Scientist: The target is an NAD(FAD)-dependent dehydrogenase from Bacillota, possibly just one domain of it: MTKERKLTCIVCPVGCGIKLTYDADRREILSVTGNQCKRGAAYAADEVFAPKRVLTTTVRVEDGFLPVVPVRTAQPIPKEKIWDALKELAALQIKAPVAYHQVICPDVAGTGVAVIAERPLPAETEEKAG

The starting binder is a nanobody, numbered sequentially along its chain: QVQLVESGGGSVQAGGSLRLSCAASGVTDNIDPMGWFRQAPGKQREFVAAIEVGDGTPYYADSVKGRFTITRDNAKNTMYLQMDSLKPEDTAVYYCNALWLDDEGGYHVYWGQGTQVTVSS

Backbone model:
């Protein structure tokens, strides 16, 4: 089945508006227009047939100033791995303090991509009982 | 951008049933999928169930298959978890979540605040 899709190329600063037509059943690109270079055409094909996404979530932190820290995948991971990555990260509990860009998981969902902390999180100092 | 509010938690005897709701509000157009996790005291937060918003395909953890049913009302932006044949080990705080796809192709996970489920023997 022939389908049409519009994308903004993010490969370079030009930011080309790309229009592509593809055969979804054969997984084949039929036409690409609007790209300024061949890398834009390759980007469009990857987005349609092998989409990758950054995953941003929180991970539970023991003894932290806050109970969770924001984390993200250091690079985009395959879209079909997003849920597996979420399941893995949702189960984690790490201990404060957490450093900026600390590696939380070095190989999330078997992708070879690390998950890193987006912010530091200091350990909670003891609070006086009231 | 997205708020999730759980309701329907409570106390029930073993063998009983509860129905949890998760209402989504805010910028909900790009949510897919939604799901439930739970966390018992002293344990890791674990996956319970998820549903694809587009076609309604459900997924379940092995520990709840056949006892729990996840559904979604697209018009109300509300997800439900019907929990039957409840066991004491189902006692936990239940959290709903949703994945929101941004304009740059990244997924952001939103979590609810949780609702307590207590199953007495």
């Amino acid at each position: 089945m022939t389908k049409e899709r519009k994308l903004t190329c993010i490969v370079c600063p030009v930011g080309c508006g790309i229009k592509l037509t593809y055969d979804a059943d054969r997984r084949e690109i039929l036409s690409v227009t609007g790209n300024q270079c061949k890398r834009g055409a390759a980007y469009a094909a990857d987005e349609v047939f092998a989409p990758k996404r950054v995953l941003t979530t929180t991970v539970r932190v023991e003894d932290g100033f806050l109970p969770v820290v924001p984390v993200r995948t250091a690079q985009p991971i395959p879209k079909e791995k997003i849920w597996d990555a979420l399941k893995e990260l949702a189960a984690l509990q790490i201990k404060a303090p957490v450093a900026y860009h600390q590696v939380i998981c070095p190989d999330v969902a078997g992708t070879g991509v690390a998950v890193i902390a987006e912010r530091p999180l200091p350990a909670e100092t003891e609070e006086k009982a009231g | 951008q997205v708020q999730l509010v759980e309701s329907g938690g409570g106390s029930v005897q073993a063998g009983g049933s509860l129905r949890l709701s998760c209402a989504a509000s805010g910028v909900t157009d790009n949510i897919d999928p939604m799901g439930w996790f739970r966390q018992a005291p002293g344990k890791q937060r674990e996956f319970v169930a998820a549903i694809e918003v587009g076609d309604g395909t459900p997924y379940y953890a092995d520990s709840v298959k056949g006892r729990f049913t996840i559904t979604r009302d697209n018009a109300k932006n509300t997800m439900y978890l019907q929990m039957d044949s409840l066991k004491p080990e189902d006692t936990a705080v239940y959290y709903c979540n949703a994945l929101w796809l941004d304009d740059e192709g990244g997924y952001h996970v939103y979590w609810g605040q949780g609702t307590q489920v207590t199953v007495s023997s």

Where does it sit?

Colleague: Its CDR3 runs along the target's Arg53 to Thr57, while framework and CDR residues cover the helix bearing the target's Trp83, Leu86 and Ala90. All structures and binding effects here are computed, not measured. Each step modifies the template, the best design so far.

Scientist: Take L99I, L101T and Y107S in CDR3. Leu99 packs against the target's Trp83, and Leu101 grazes its Arg53. Tyr107 contacts the target's Arg53 and Ile82, with backbone hydrogen bonds to Val54 and Thr56.

Colleague: Predicted binding is much weaker, with no reliable pose. Losing the tyrosine ring may matter, but the three replacements can't be separated.

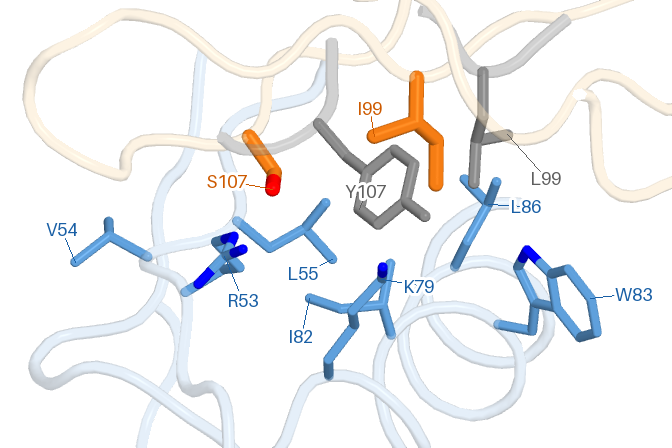
Y107S and L99I near the target's Arg53, Ile82 and Trp83, with old side chains gray, new ones orange and target residues blue. Dashes in these pictures mark polar contacts in a single prediction; the text counts only contacts that most of the models share.

Scientist: What about Y107P with V109A? Val109 touches the target's Thr57 and Leu86, and pairs its backbone with Thr56.

Colleague: A predicted loss, and the placement becomes uncertain. Proline lacks a backbone NH, so it probably disrupts the strand pairing.

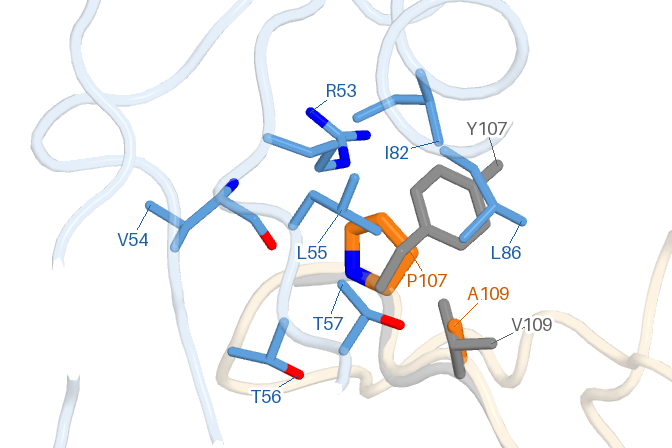
Y107P and V109A beside the target's Arg53 to Thr57.

Scientist: And N97S with H108N, both in CDR3? Asn97 brushes the target's Trp83 and Leu86; His108 rests on its Thr56.

Colleague: The pair is predicted to be very harmful. No dependable pose emerges to show why.

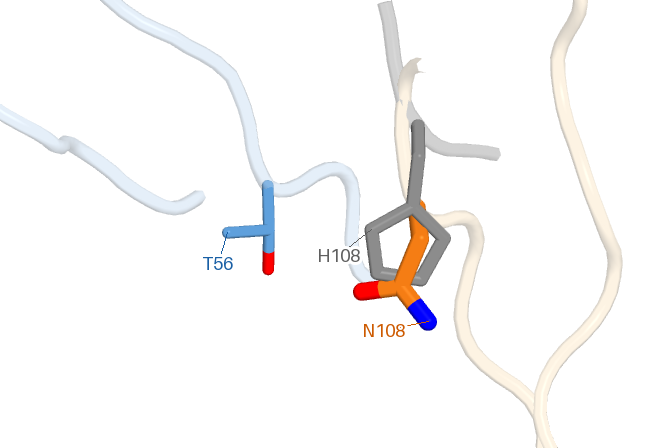
H108N beside the target's Thr56.

Scientist: D103T changes a CDR3 residue with no lasting target contact.

Colleague: Predicted binding is stronger, so D103T enters the template. Thr103 makes no steady contact either, though framework Tyr95 gains a hydrogen bond to the target's Arg60. The effect may be indirect, through loop shape or charge.

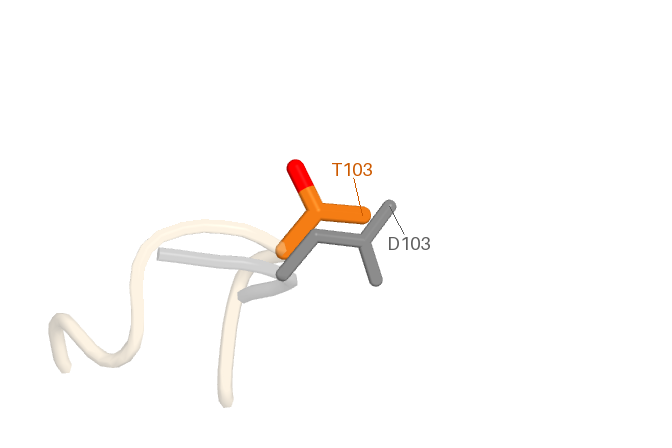
D103T, with no target residue close enough to draw.

Scientist: Next, L99T and G106Y? Leu99 lies against the target's Trp83, and Gly106 just reaches its Val54.

Colleague: A large predicted loss, without a settled pose. Threonine may be too small and polar for the helix face, though the tyrosine could contribute.

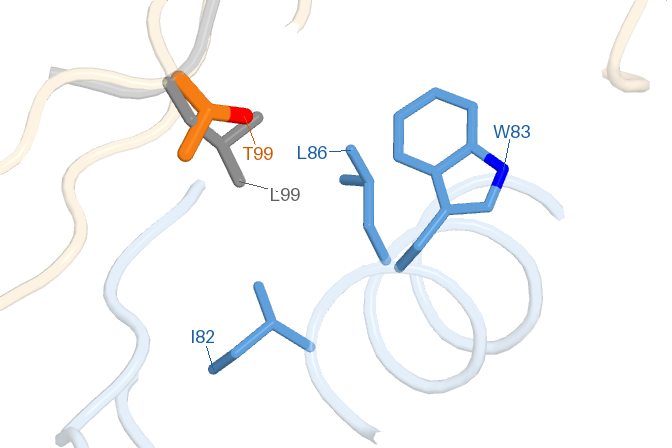
L99T near the target's Ile82, Trp83 and Leu86.

Scientist: G105L alone? Gly105's backbone hydrogen-bonds to the target's Arg53.

Colleague: It is predicted to be harmless, without improving on the template. Leu105 loses that bond and skims the target's Val54. New packing, of the binder's Arg45 on Arg60 and its Leu99 on Leu86, may compensate.

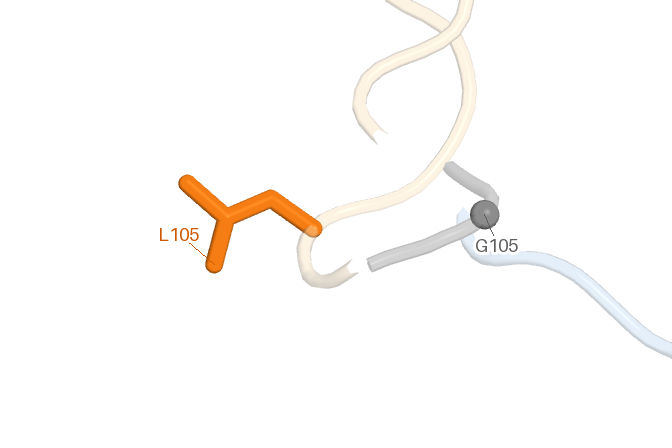
G105L, with the old binder overlaid on the new pose and no target residue close enough to draw.

Scientist: How about M34Y, L99M and H108Q? Met34 in CDR1 grazes the target's Trp83, Leu99 packs on it, and His108 contacts its Thr56.

Colleague: Predicted binding is about unchanged, so the template stays. Met99 reaches the target's Ile82, Trp83 and Leu86, while Tyr34 loses contact and Gln108 barely meets Thr56. A flexible hydrophobic chain seems acceptable at 99.

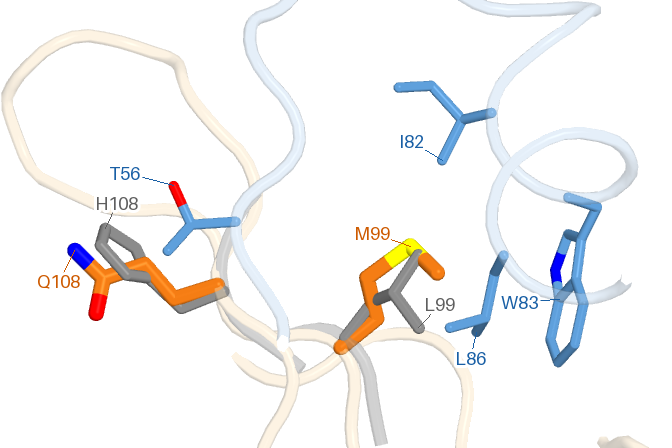
L99M and H108Q near the target's Thr56, Ile82, Trp83 and Leu86.

Scientist: Now G35S, A50P and Y107P. Gly35 in CDR1 brushes the target's Trp83, Ala50 in CDR2 packs against it, and Tyr107 pairs with the target's strand.

Colleague: Predicted binding is far weaker, with no trustworthy pose. Either proline could distort a strand.

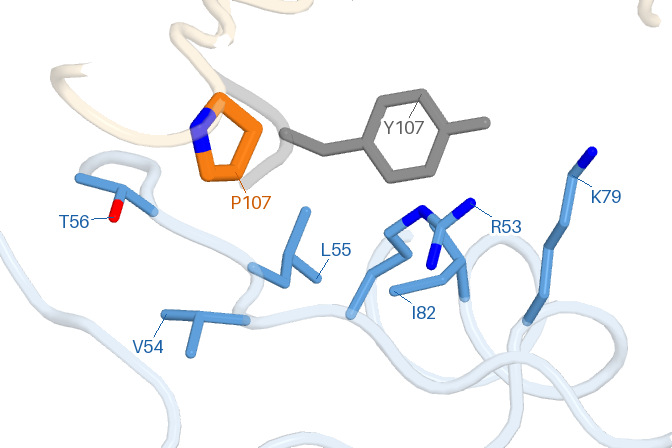
Y107P overlaid on the template's pose, near the target's Arg53 to Thr56 and Ile82.

Scientist: And Y107N by itself, replacing the ring that touches the target's Arg53 and Ile82?

Colleague: A large predicted loss, leaving the pose unresolved. Asparagine can still make backbone hydrogen bonds, so the ring's packing probably helps hold the loop in place.

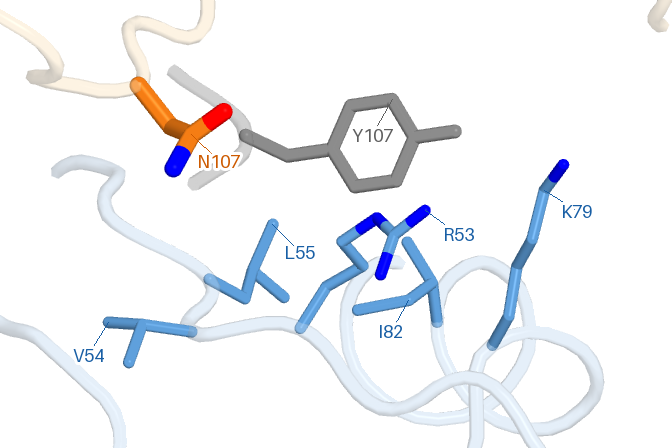
Y107N overlaid on the template's pose, near the target's Arg53 and Ile82.

Scientist: What does L99R do to the leucine's contact with the target's Trp83?

Colleague: It is predicted to be very harmful, and no convincing pose remains. Burying a charge among the target's Ile82, Trp83 and Leu86 is likely costly.

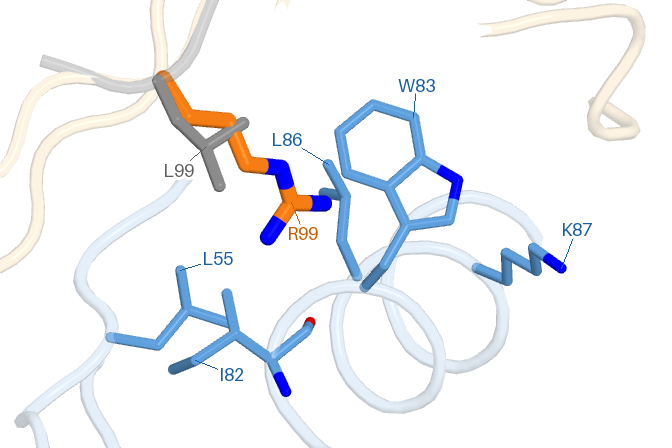
L99R overlaid on the template's pose, near the target's Ile82, Trp83 and Leu86.

Scientist: Then G35E, where the glycine hardly touches the target's Trp83?

Colleague: Predicted binding is much weaker, again without a reliable placement. A carboxylate would probably lose its water against this nonpolar patch and find no partner.

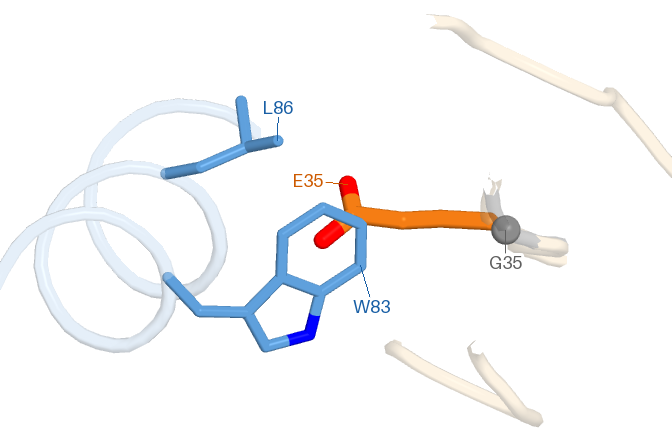
G35E overlaid on the template's pose, near the target's Trp83 and Leu86.

Scientist: Consider A50V, L99F and H108R. Ala50 and Leu99 contact the target's Trp83, and His108 its Thr56.

Colleague: A predicted loss. Those contacts persist, and Phe99 adds the target's Ile82 and Leu86. However, the binder's Pro33 leaves Trp83, its Tyr95 loses Arg60, and its Val109 trades packing on Thr57 for a backbone hydrogen bond. The added bulk may shift the binder.

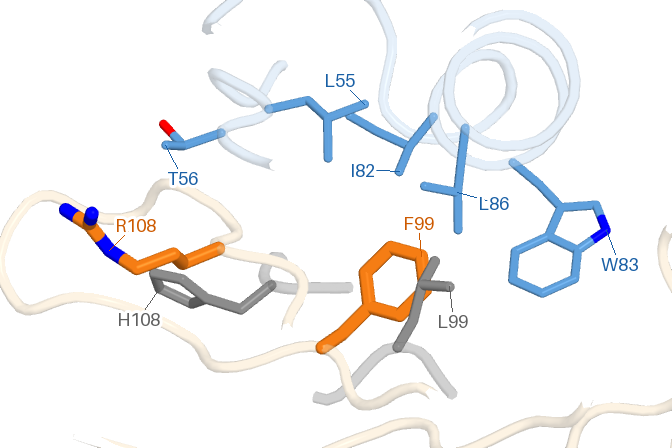
L99F and H108R near the target's Thr56, Ile82, Trp83 and Leu86.

Scientist: A50L with Y107Q? Ala50 meets the target's Trp83, and Tyr107 its Arg53 and Ile82.

Colleague: Predicted binding is weaker. Leu50 still touches Trp83. Gln107 keeps the backbone bonds and packs on the target's Arg53 and Leu55, but misses Ile82, which may explain part of the cost.

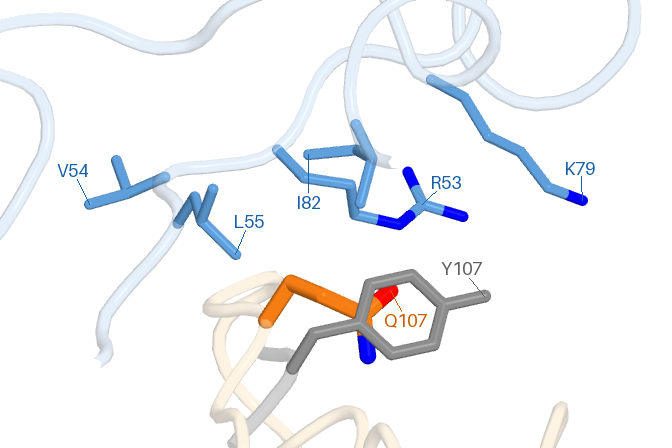
Y107Q near the target's Arg53, Leu55 and Ile82.

Scientist: What about G106W and V109A? Gly106 grazes the target's Val54, while Val109 packs on its Thr57 and Leu86.

Colleague: A predicted gain, and both join the template. Trp106 spreads over the target's Val54, Thr56 and Arg72. Ala109 keeps the backbone pairing and Thr57 contact but gives up Leu86, which the binder's Leu99 now touches. The indole's broad surface plausibly helps, though neither replacement is isolated.

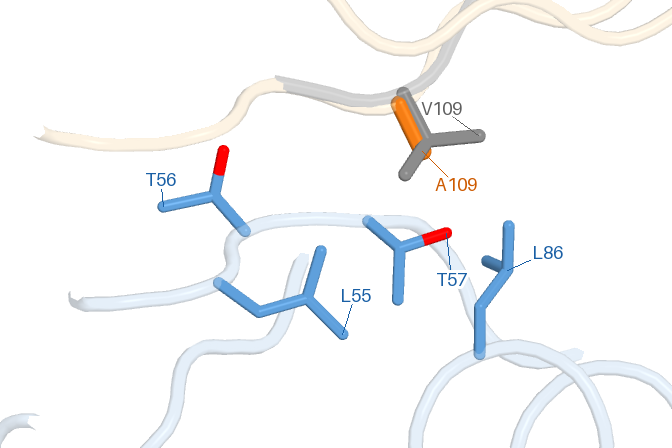
V109A near the target's Thr56, Thr57 and Leu86.

Scientist: Next are G35L, T103I and G105L. Here Gly35 and Thr103 lack steady contacts, and Gly105 brushes the target's Arg53 and Val54.

Colleague: The set is predicted to be helpful and becomes the template. Leu35 packs on the target's Leu86 and Leu105 on its Arg53; Ile103 has no steady partner. The target's Trp83 gains the binder's Tyr59 but loses Phe37, Phe47 and Leu99. Leu35 may fill a hydrophobic gap, but the credit is shared.

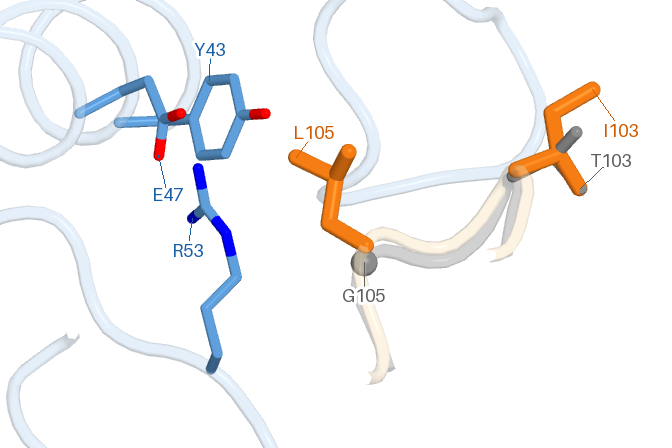
G105L and T103I near the target's Tyr43, Glu47 and Arg53.

Scientist: And P33G with Y107K? Pro33 in CDR1 rests on the target's Trp83. Tyr107 now packs against its Arg53, Leu55 and Ile82.

Colleague: Predicted binding is far weaker, with no dependable pose. Lysine puts positive charge near Arg53, and glycine removes a rigid contact; either could be responsible.

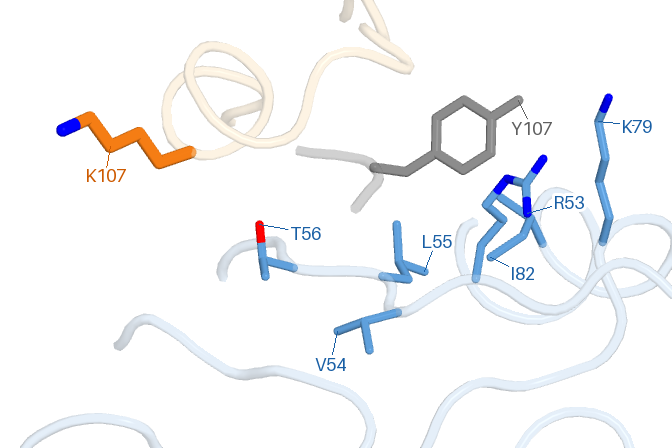
Y107K overlaid on the template's pose, near the target's Arg53, Leu55 and Ile82.

Scientist: L35F and Y59W? Leu35 touches the target's Leu86, and Tyr59 in CDR2 its Trp83.

Colleague: They are predicted to be neutral, so the template stands. Phe35 contacts both target residues, and Trp59 stays on Trp83. Larger rings apparently fit without adding benefit.

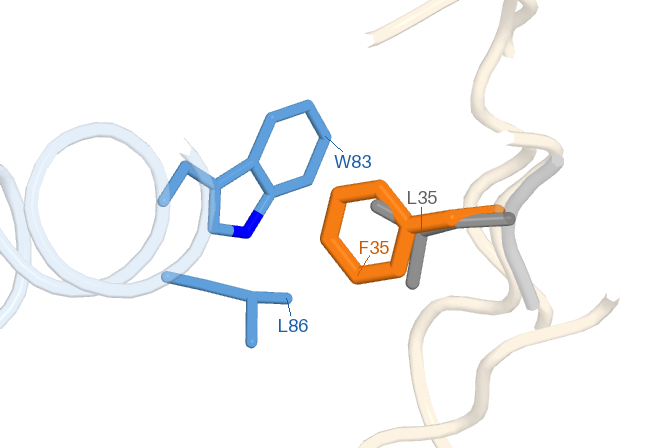
L35F near the target's Trp83 and Leu86.

Scientist: What about L35R and N97Q? Leu35 packs on the target's Leu86, which Asn97 only skims.

Colleague: A large predicted loss, with no settled pose. Like glutamate, arginine at 35 probably buries a charge, although Gln97 may contribute.

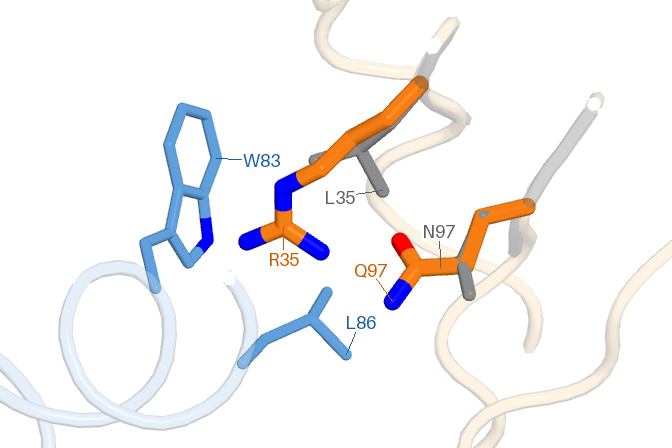
L35R and N97Q overlaid on the template's pose, near the target's Trp83 and Leu86.

Scientist: Which design comes out best?

Colleague: The one carrying G35L, D103I, G105L, G106W and V109A: QVQLVESGGGSVQAGGSLRLSCAASGVTDNIDPMLWFRQAPGKQREFVAAIEVGDGTPYYADSVKGRFTITRDNAKNTMYLQMDSLKPEDTAVYYCNALWLDIELWYHAYWGQGTQVTVSS

Its predicted binding is much stronger than the starting nanobody's, and its interface is modelled with confidence.

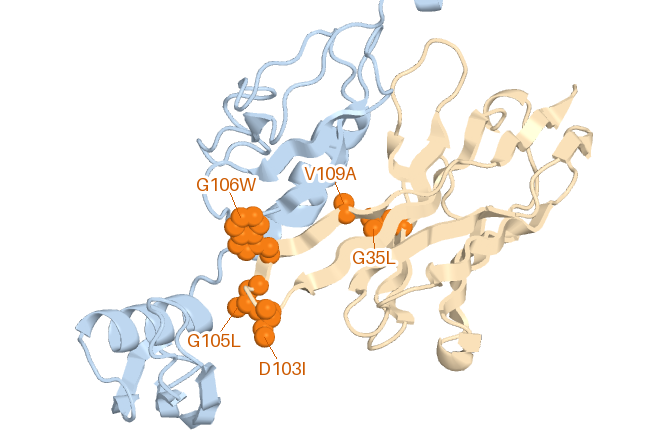
The final complex, with the target pale blue, the binder pale orange and side chains that differ from the start as orange spheres.

Scientist: So what does this target want from a binder?

Colleague: The predictions favor a CDR3 whose backbone pairs with the target's Val54 and Thr56 through binder positions 107 and 109. Tyrosine at 107 bridges the target's Arg53, Leu55 and Ile82, and every design replacing it has weaker predicted binding. Tryptophan at 106 and alanine at 109 work well together.

On the helix, they favor nonpolar side chains: leucine or phenylalanine at 35 and leucine or methionine at 99 against the target's Leu86, with the binder's Pro33, Ala50 and an aromatic at 59 around Trp83. They argue against charge at 35 or 99 and proline in the pairing strand and, less certainly, against extra bulk at 50.